Design review: a nanobody against a Variovorax DUF4224 domain-containing protein

Target sequence: MPMTLLNRLCCAQLPLKIDDQSDIEKCDVLRAAQLIEADLPPVLHQRGRTVYSGQATVMRVTAKGQFAAKQHR

Starting nanobody (VHH): QVQLVESGGGLVQAGGSLRLSCAASGFISSITPVAWFRRAPGKEREFVAAILLISGSTFYTDSVKGRFTISRDHAKNTVSLQMNSLRPEDTAVYYCATRLSSDNTIYWGQGTRVTVSA

The target sequence may be one domain of the full protein. The site centres on a target helix carrying acidic Glu25 and Asp28, basic Lys26 and Arg31, and nonpolar Val29, Ala32 and Ala33. It extends to the target's N-terminus and to strands bearing Val43, His45, Thr50 and Tyr52. In the starting binder, CDR1 spans helix and strands, CDR2 gathers around target Glu25, and Arg99 in CDR3 forms a salt bridge with target Asp28.

All structures and binding changes here are computed predictions, unconfirmed by measurement. Numbering is sequential along each chain and follows no antibody scheme. Mutations are always in the binder, and each candidate is built on, and compared with, the best design so far.

1. If Thr32Ser and Pro33Ala in CDR1 and Leu52Arg in CDR2 are introduced, binding is predicted to weaken greatly. The original threonine rests on target Val43, the proline on target Asp28 and Val29, and the leucine on target Glu25 and Lys26. The variant has no reliable pose, so its contacts are unknown. Shrinking two side chains while adding a long, charged one may spoil the fit.

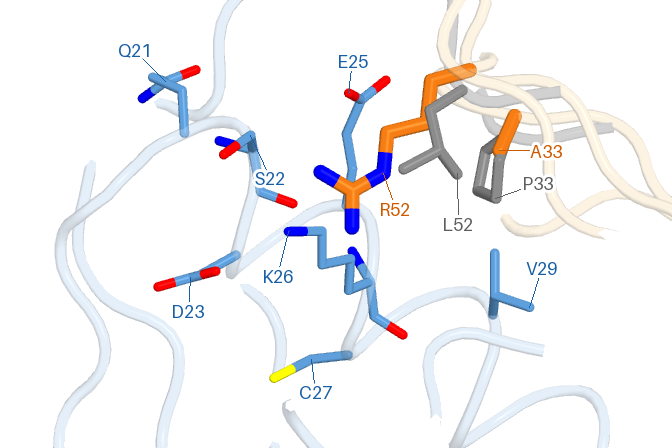
Leu52Arg and Pro33Ala laid onto the earlier pose, with old side chains gray, new ones orange, and target residues, including Glu25, Lys26 and Val29, blue. Only one of the repeated predictions is pictured each time, with dashes for its possible hydrogen bonds; a bond that most other predictions lack is treated as absent in the text.

2. Following Ser30Tyr in CDR1, the binder is predicted to bind more weakly. The serine has no lasting target contact, and the tyrosine only grazes target His45. Binder Arg99 and Ile106 lose their packing on target Asp28 and Ala32 respectively, suggesting that the ring disturbs more than it adds.

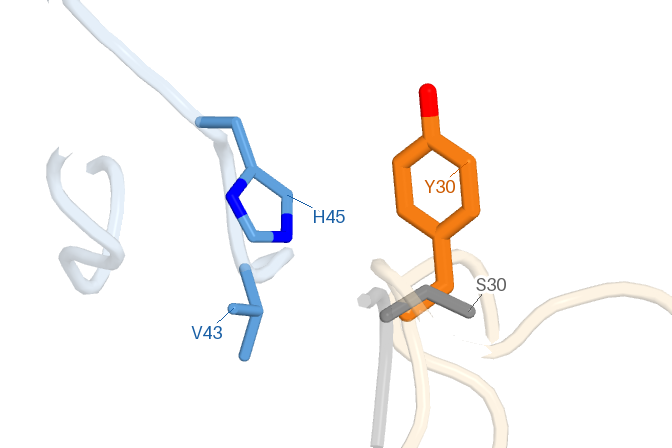
Ser30Tyr with target Val43 and His45.

3. For the Pro33Leu variant in CDR1, predicted affinity rises. Leucine keeps the proline's contacts with target Asp28 and Val29 and also reaches target Ala32. A larger nonpolar side chain plausibly fits this helix face better, even though binder Leu53 and Ile54 lose backbone hydrogen bonds to target Glu25. Pro33Leu is carried forward.

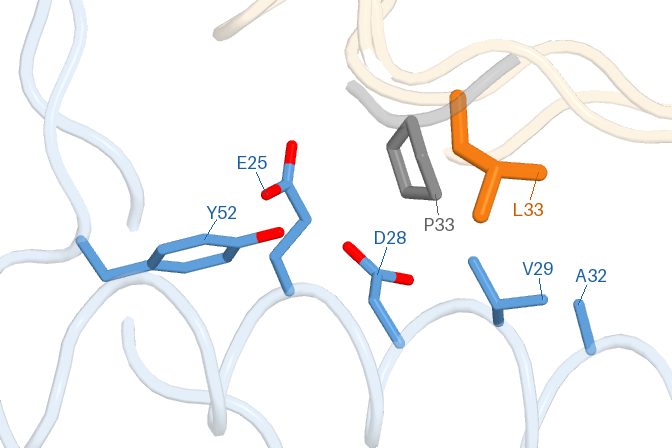
Pro33Leu with target Asp28, Val29 and Ala32.

4. If Ile54Ser in CDR2 joins Asn104Leu and Ile106Leu in CDR3, binding is expected to improve. Binder Ser54 gives up packing on target Val43 and Tyr52, stays against target Thr50 and hydrogen-bonds to target Glu25. Binder Leu104 keeps the contacts with target Arg31 and packs against target Leu40, whose backbone the asparagine had hydrogen-bonded. Binder Leu106 still touches target Ala32. Both the new polar contact and the leucine pairing may help, but neither is isolated. All three mutations are carried forward.

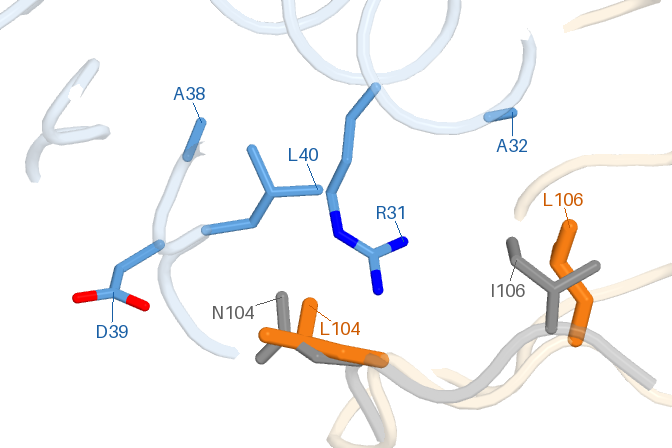
Asn104Leu and Ile106Leu with target Arg31, Ala32 and Leu40.

5. Following Leu33Arg, Phe59Val and Leu104Glu, one in each CDR, modelled binding is much weaker. The arginine and glutamate form salt bridges with target Asp28 and Arg31, but give up the leucines' packing on target Val29 and Leu40. The valine trades target Lys26 for Met3. The pose shifts and binder Phe47 leaves target Met1, so the new charge pairs apparently cannot make up for the disturbed packing.

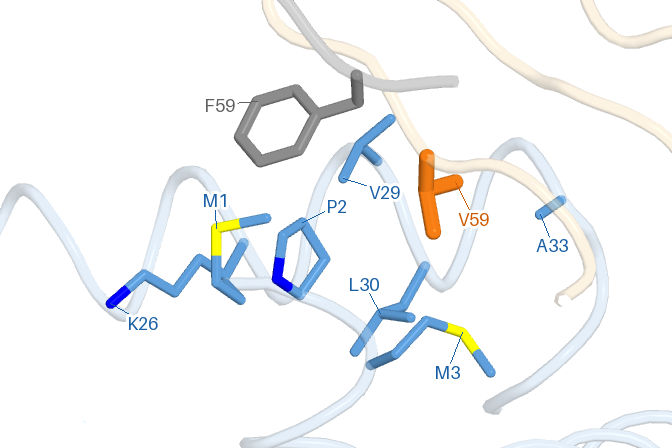
Phe59Val with target Pro2, Met3, Lys26 and Val29.

6. For the Thr105Asp variant in CDR3, computed affinity stays about level. Neither side chain holds a steady contact with the target, which probably explains why the added charge matters little. The mutation is not kept.

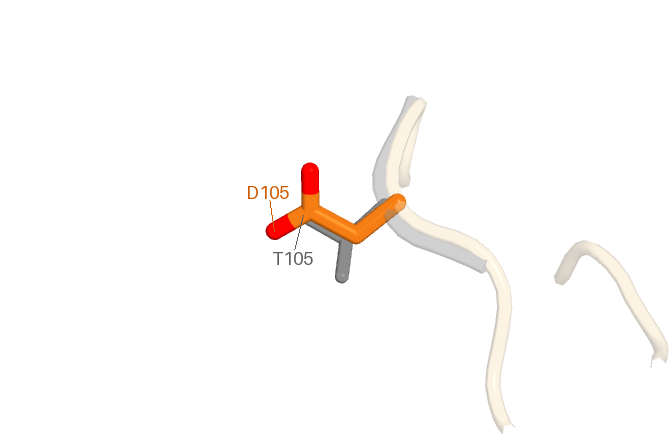
Thr105Asp, with no target residue near enough to draw.

7. If Ser29Met in CDR1 and Arg99Asn in CDR3 are introduced, binding is predicted to weaken sharply. The methionine keeps the serine's backbone hydrogen bond to target His45 and adds packing there. The asparagine hydrogen-bonds to target Asp28 and Arg31 but, being neutral, cannot reproduce the arginine's salt bridge. That loss is the likelier cause, though the mutations are not separated.

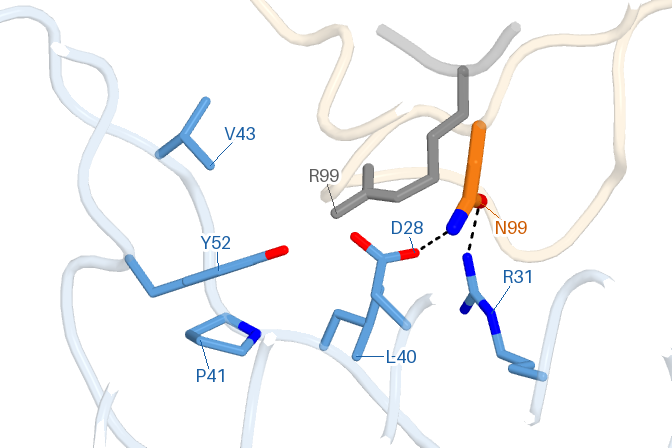
Arg99Asn with target Asp28 and Arg31.

8. Following Ser29Ala, the binder is expected to bind about as strongly as before. The hydrogen bond to target His45 comes from the binder's backbone and survives, so the serine hydroxyl appears dispensable. The best design so far is unchanged.

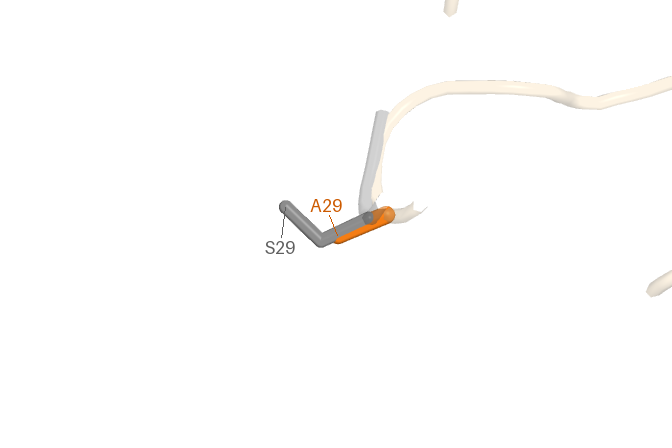
Ser29Ala, with no target residue within drawing range.

9. For the variant with Leu53Asn in CDR2 and Arg99Leu in CDR3, predicted affinity falls steeply. Beforehand, binder Leu53 only brushes target Thr50, while binder Arg99 pairs with target Asp28. No dependable pose emerges afterwards. Leucine offers a carboxylate no partner, so suspicion again falls on the missing arginine.

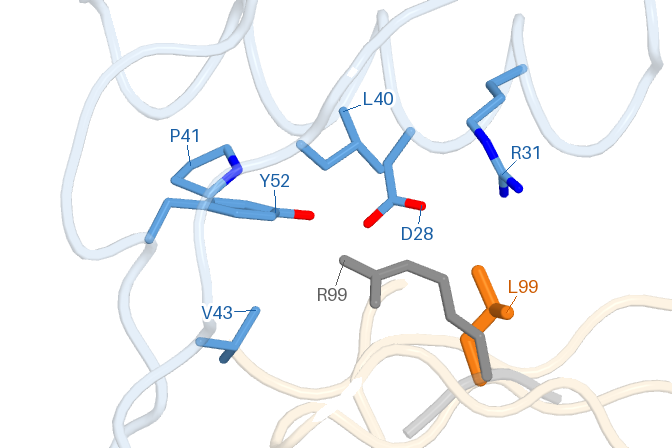
Arg99Leu laid onto the earlier pose, with target Asp28, Arg31 and Leu40.

10. If Phe59Met in CDR2 and Ser101Tyr in CDR3 are introduced, modelled binding weakens greatly. The methionine keeps target Pro2 and Val29 but loses target Lys26. The tyrosine adds packing and hydrogen bonds with target His45 and Thr50, yet loses the serine's backbone pairing with target Val43. Binder Ser29, Thr32 and Phe47 also lose contacts. Removing one ring, accommodating the other, or both may be responsible.

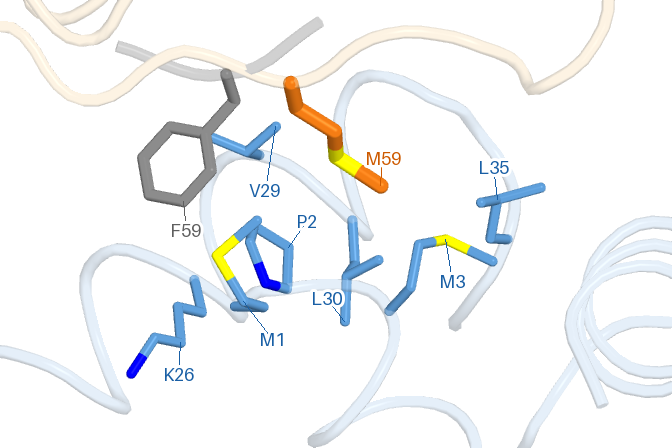
Phe59Met with target Met1, Pro2, Lys26 and Val29.

11. Following Ser57Asp in CDR2 with Arg99Tyr and Leu104Phe in CDR3, predicted binding is far weaker. The variant cannot be placed with confidence. The serine had hydrogen-bonded to target Glu25, which an aspartate could repel, and tyrosine lacks the charge that paired with target Asp28. Phenylalanine may also crowd the leucine's place against target Arg31 and Leu40.

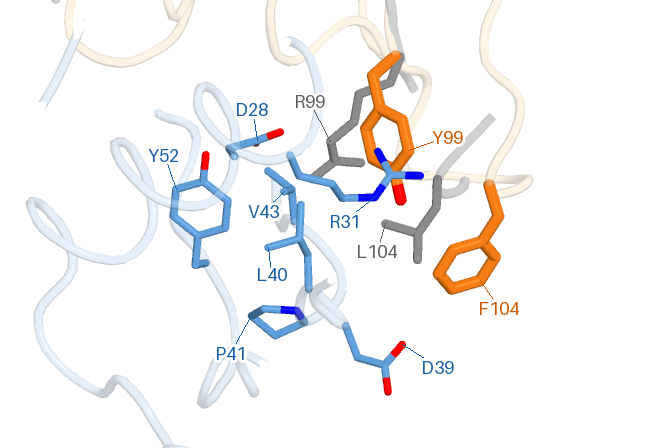
Leu104Phe and Arg99Tyr laid onto the earlier pose, with target Asp28, Arg31 and Leu40.

12. For the Leu33Asn and Leu53Ser variant, computed affinity drops a long way. The asparagine hydrogen-bonds to target Asp28 but abandons target Val29, and the serine exchanges a glancing contact with target Thr50 for hydrogen bonds to target Glu25. The binder shifts, and its Phe47 comes off target Met1 and Val29. As in candidate 5, polar contacts seem a poor substitute for nonpolar packing on the helix.

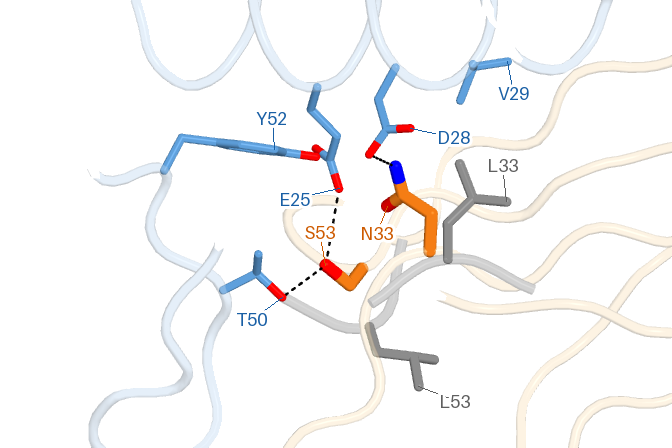
Leu33Asn and Leu53Ser with target Glu25, Asp28, Val29 and Thr50.

13. If Ser55His in CDR2 and Ser101Trp in CDR3 are introduced, binding is expected to weaken. The histidine retains the hydrogen bond to target Glu25, and the tryptophan retains both backbone pairing and packing with target Val43. The contacts do not explain the decline.

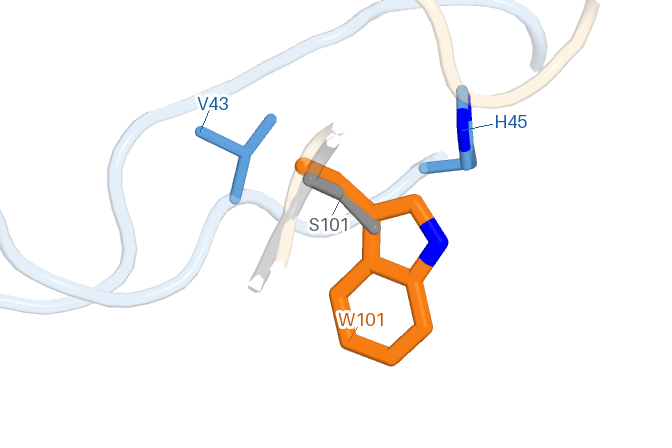
Ser101Trp with target Val43 and His45.

14. Following Ser57Lys in CDR2, predicted binding is about as strong as before. A hydrogen bond to target Glu25 becomes a salt bridge, and the lysine also hydrogen-bonds to target Ser22. The cost of ordering and desolvating a flexible, charged side chain may cancel the gain. The mutation is not kept.

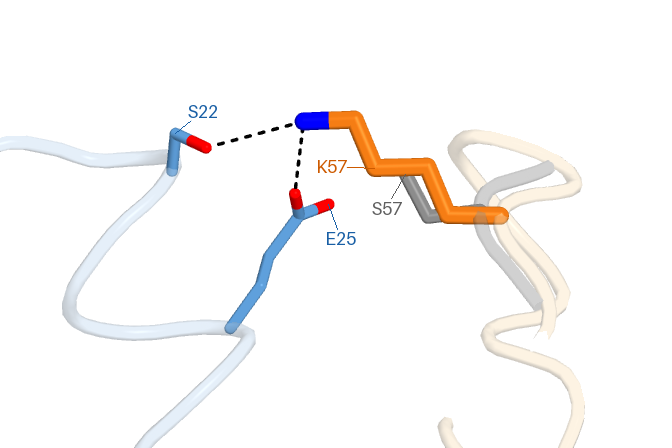
Ser57Lys with target Ser22 and Glu25.

15. For the Leu53Gln and Leu104Glu variant, modelled affinity stays roughly level. The glutamine lies more fully against target Thr50 than the leucine does. The glutamate still touches target Arg31, but loses the backbone hydrogen bond to it and the packing on target Leu40, and sits near the like charge of target Asp39. The effects may offset each other, or both be small. Neither mutation is kept.

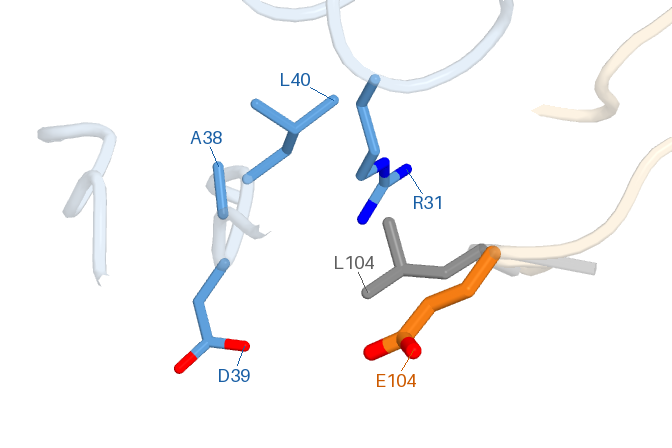
Leu104Glu with target Arg31, Asp39 and Leu40.

16. If Leu33Pro, Leu52Arg and Leu104Asn are introduced, binding is predicted to weaken severely. Two mutations restore starting residues, and the third replaces a leucine lying against target Glu25 and Asp28. As in candidate 1, which shares Leu52Arg, no trustworthy pose results. Arginine may fit poorly despite the nearby acids, but undoing Pro33Leu probably costs something too.

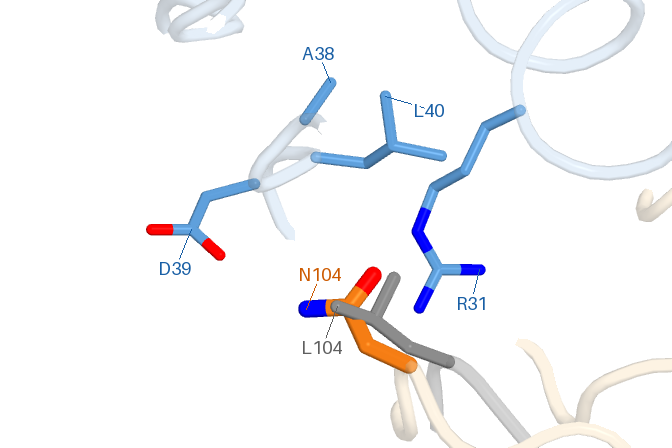
Leu104Asn with target Arg31, Asp39 and Leu40.

17. Following Thr32Val in CDR1 and Leu52Met in CDR2, the binder is predicted to bind more strongly. Valine keeps the threonine's contact with target Val43 and swaps a hydroxyl for a methyl, which may suit that nonpolar partner. Methionine stays on target Glu25 but leaves target Asp28. In the binder's framework, Phe37 regains target Ala33 and Glu44 forms a salt bridge with target Lys64. The credit cannot be divided, and both mutations are carried forward.

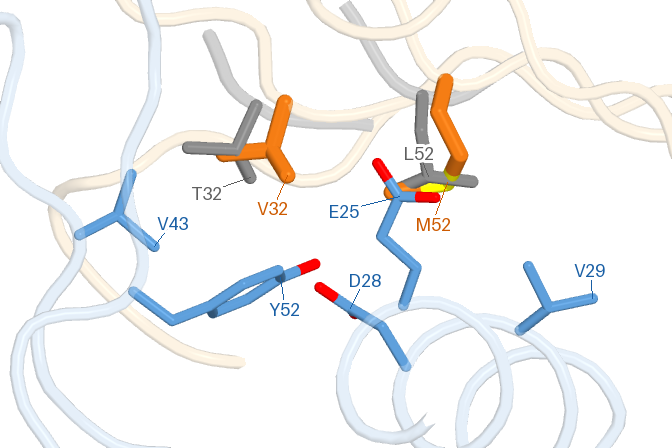
Leu52Met and Thr32Val with target Glu25, Asp28 and Val43.

18. For the variant with Val34Ile in CDR1 and Ser101Asn in CDR3, expected affinity stays about level. Binder position 34 makes no stable target contact either way. The asparagine still packs against target Val43 and hydrogen-bonds to its backbone, whereas the serine bonds to target His45, apparently an even trade. Neither mutation is kept.

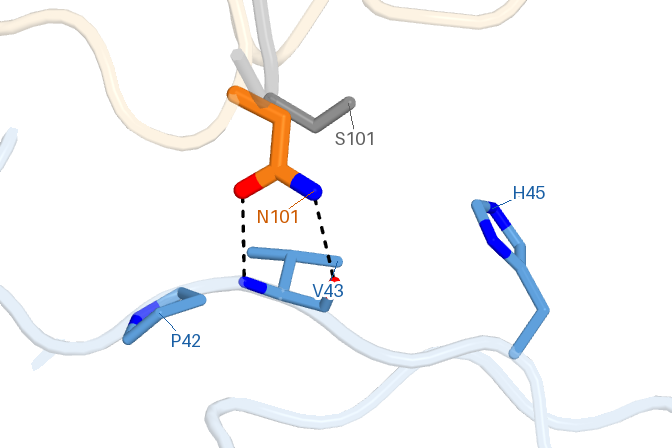
Ser101Asn with target Pro42, Val43 and His45.

19. If Val32Glu in CDR1 and Ala50Gly in CDR2 are introduced, computed binding weakens. The glutamate gains a hydrogen bond to target His45 but brings a charge against nonpolar target Val43. Glycine removes the methyl that touches target Val29, and binder Leu33 loses its contact with target Asp28. Either mutation could account for the decline.

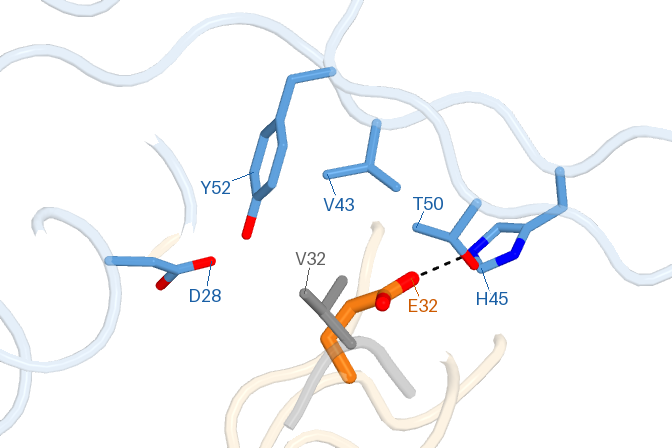
Val32Glu with target Val43 and His45.

The best design overall is candidate 17, which carries Thr32Val, Pro33Leu, Leu52Met, Ile54Ser, Asn104Leu and Ile106Leu. It is predicted to bind far better than the starting nanobody, and its interface is modelled with confidence.

Final sequence: QVQLVESGGGLVQAGGSLRLSCAASGFISSIVLVAWFRRAPGKEREFVAAIMLSSGSTFYTDSVKGRFTISRDHAKNTVSLQMNSLRPEDTAVYYCATRLSSDLTLYWGQGTRVTVSA

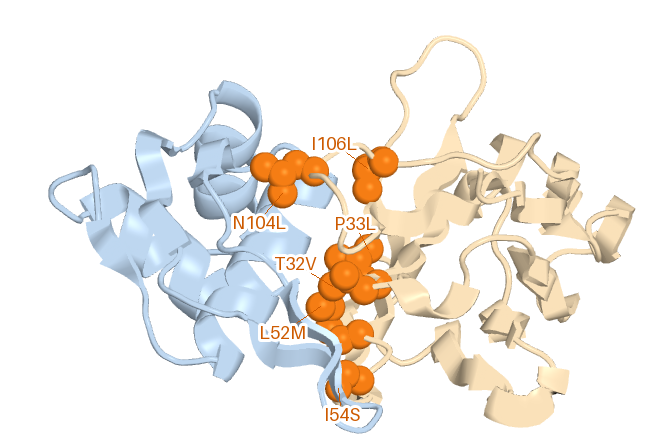
The whole final complex, with the target pale blue, the binder pale orange and the side chains that differ from the start as orange spheres.

The predictions favor a binder that covers the target helix with nonpolar side chains while meeting its acids with polar ones. Leucine at binder position 33, against target Asp28, is the only gain traced to a single mutation. Binder Phe37, Phe47, Ala50, Phe59 and Leu106 cover target Val29, Ala32, Ala33 and the N-terminus. Binder Val32 on target Val43, Met52 on target Glu25, and Leu104 on target Arg31 and Leu40 are favored as parts of combinations.

For polar contacts, the predictions favor keeping binder Arg99 opposite target Asp28, and small hydrogen-bonding residues at binder positions 54, 55 and 57, around target Thr50 and Glu25, although lysine is tolerated at 57. Serine or asparagine suits binder position 101, beside target Val43 and His45.

The predictions argue against tyrosine at binder position 30. On the less certain evidence of combined mutations, they also disfavor replacing binder Arg99 or Phe59, and placing arginine at 52, polar or charged residues at 33, large aromatics at 101, or glutamate at 32 together with glycine at 50. An extra hydrogen bond or salt bridge brings little predicted benefit here if the surrounding packing gives way.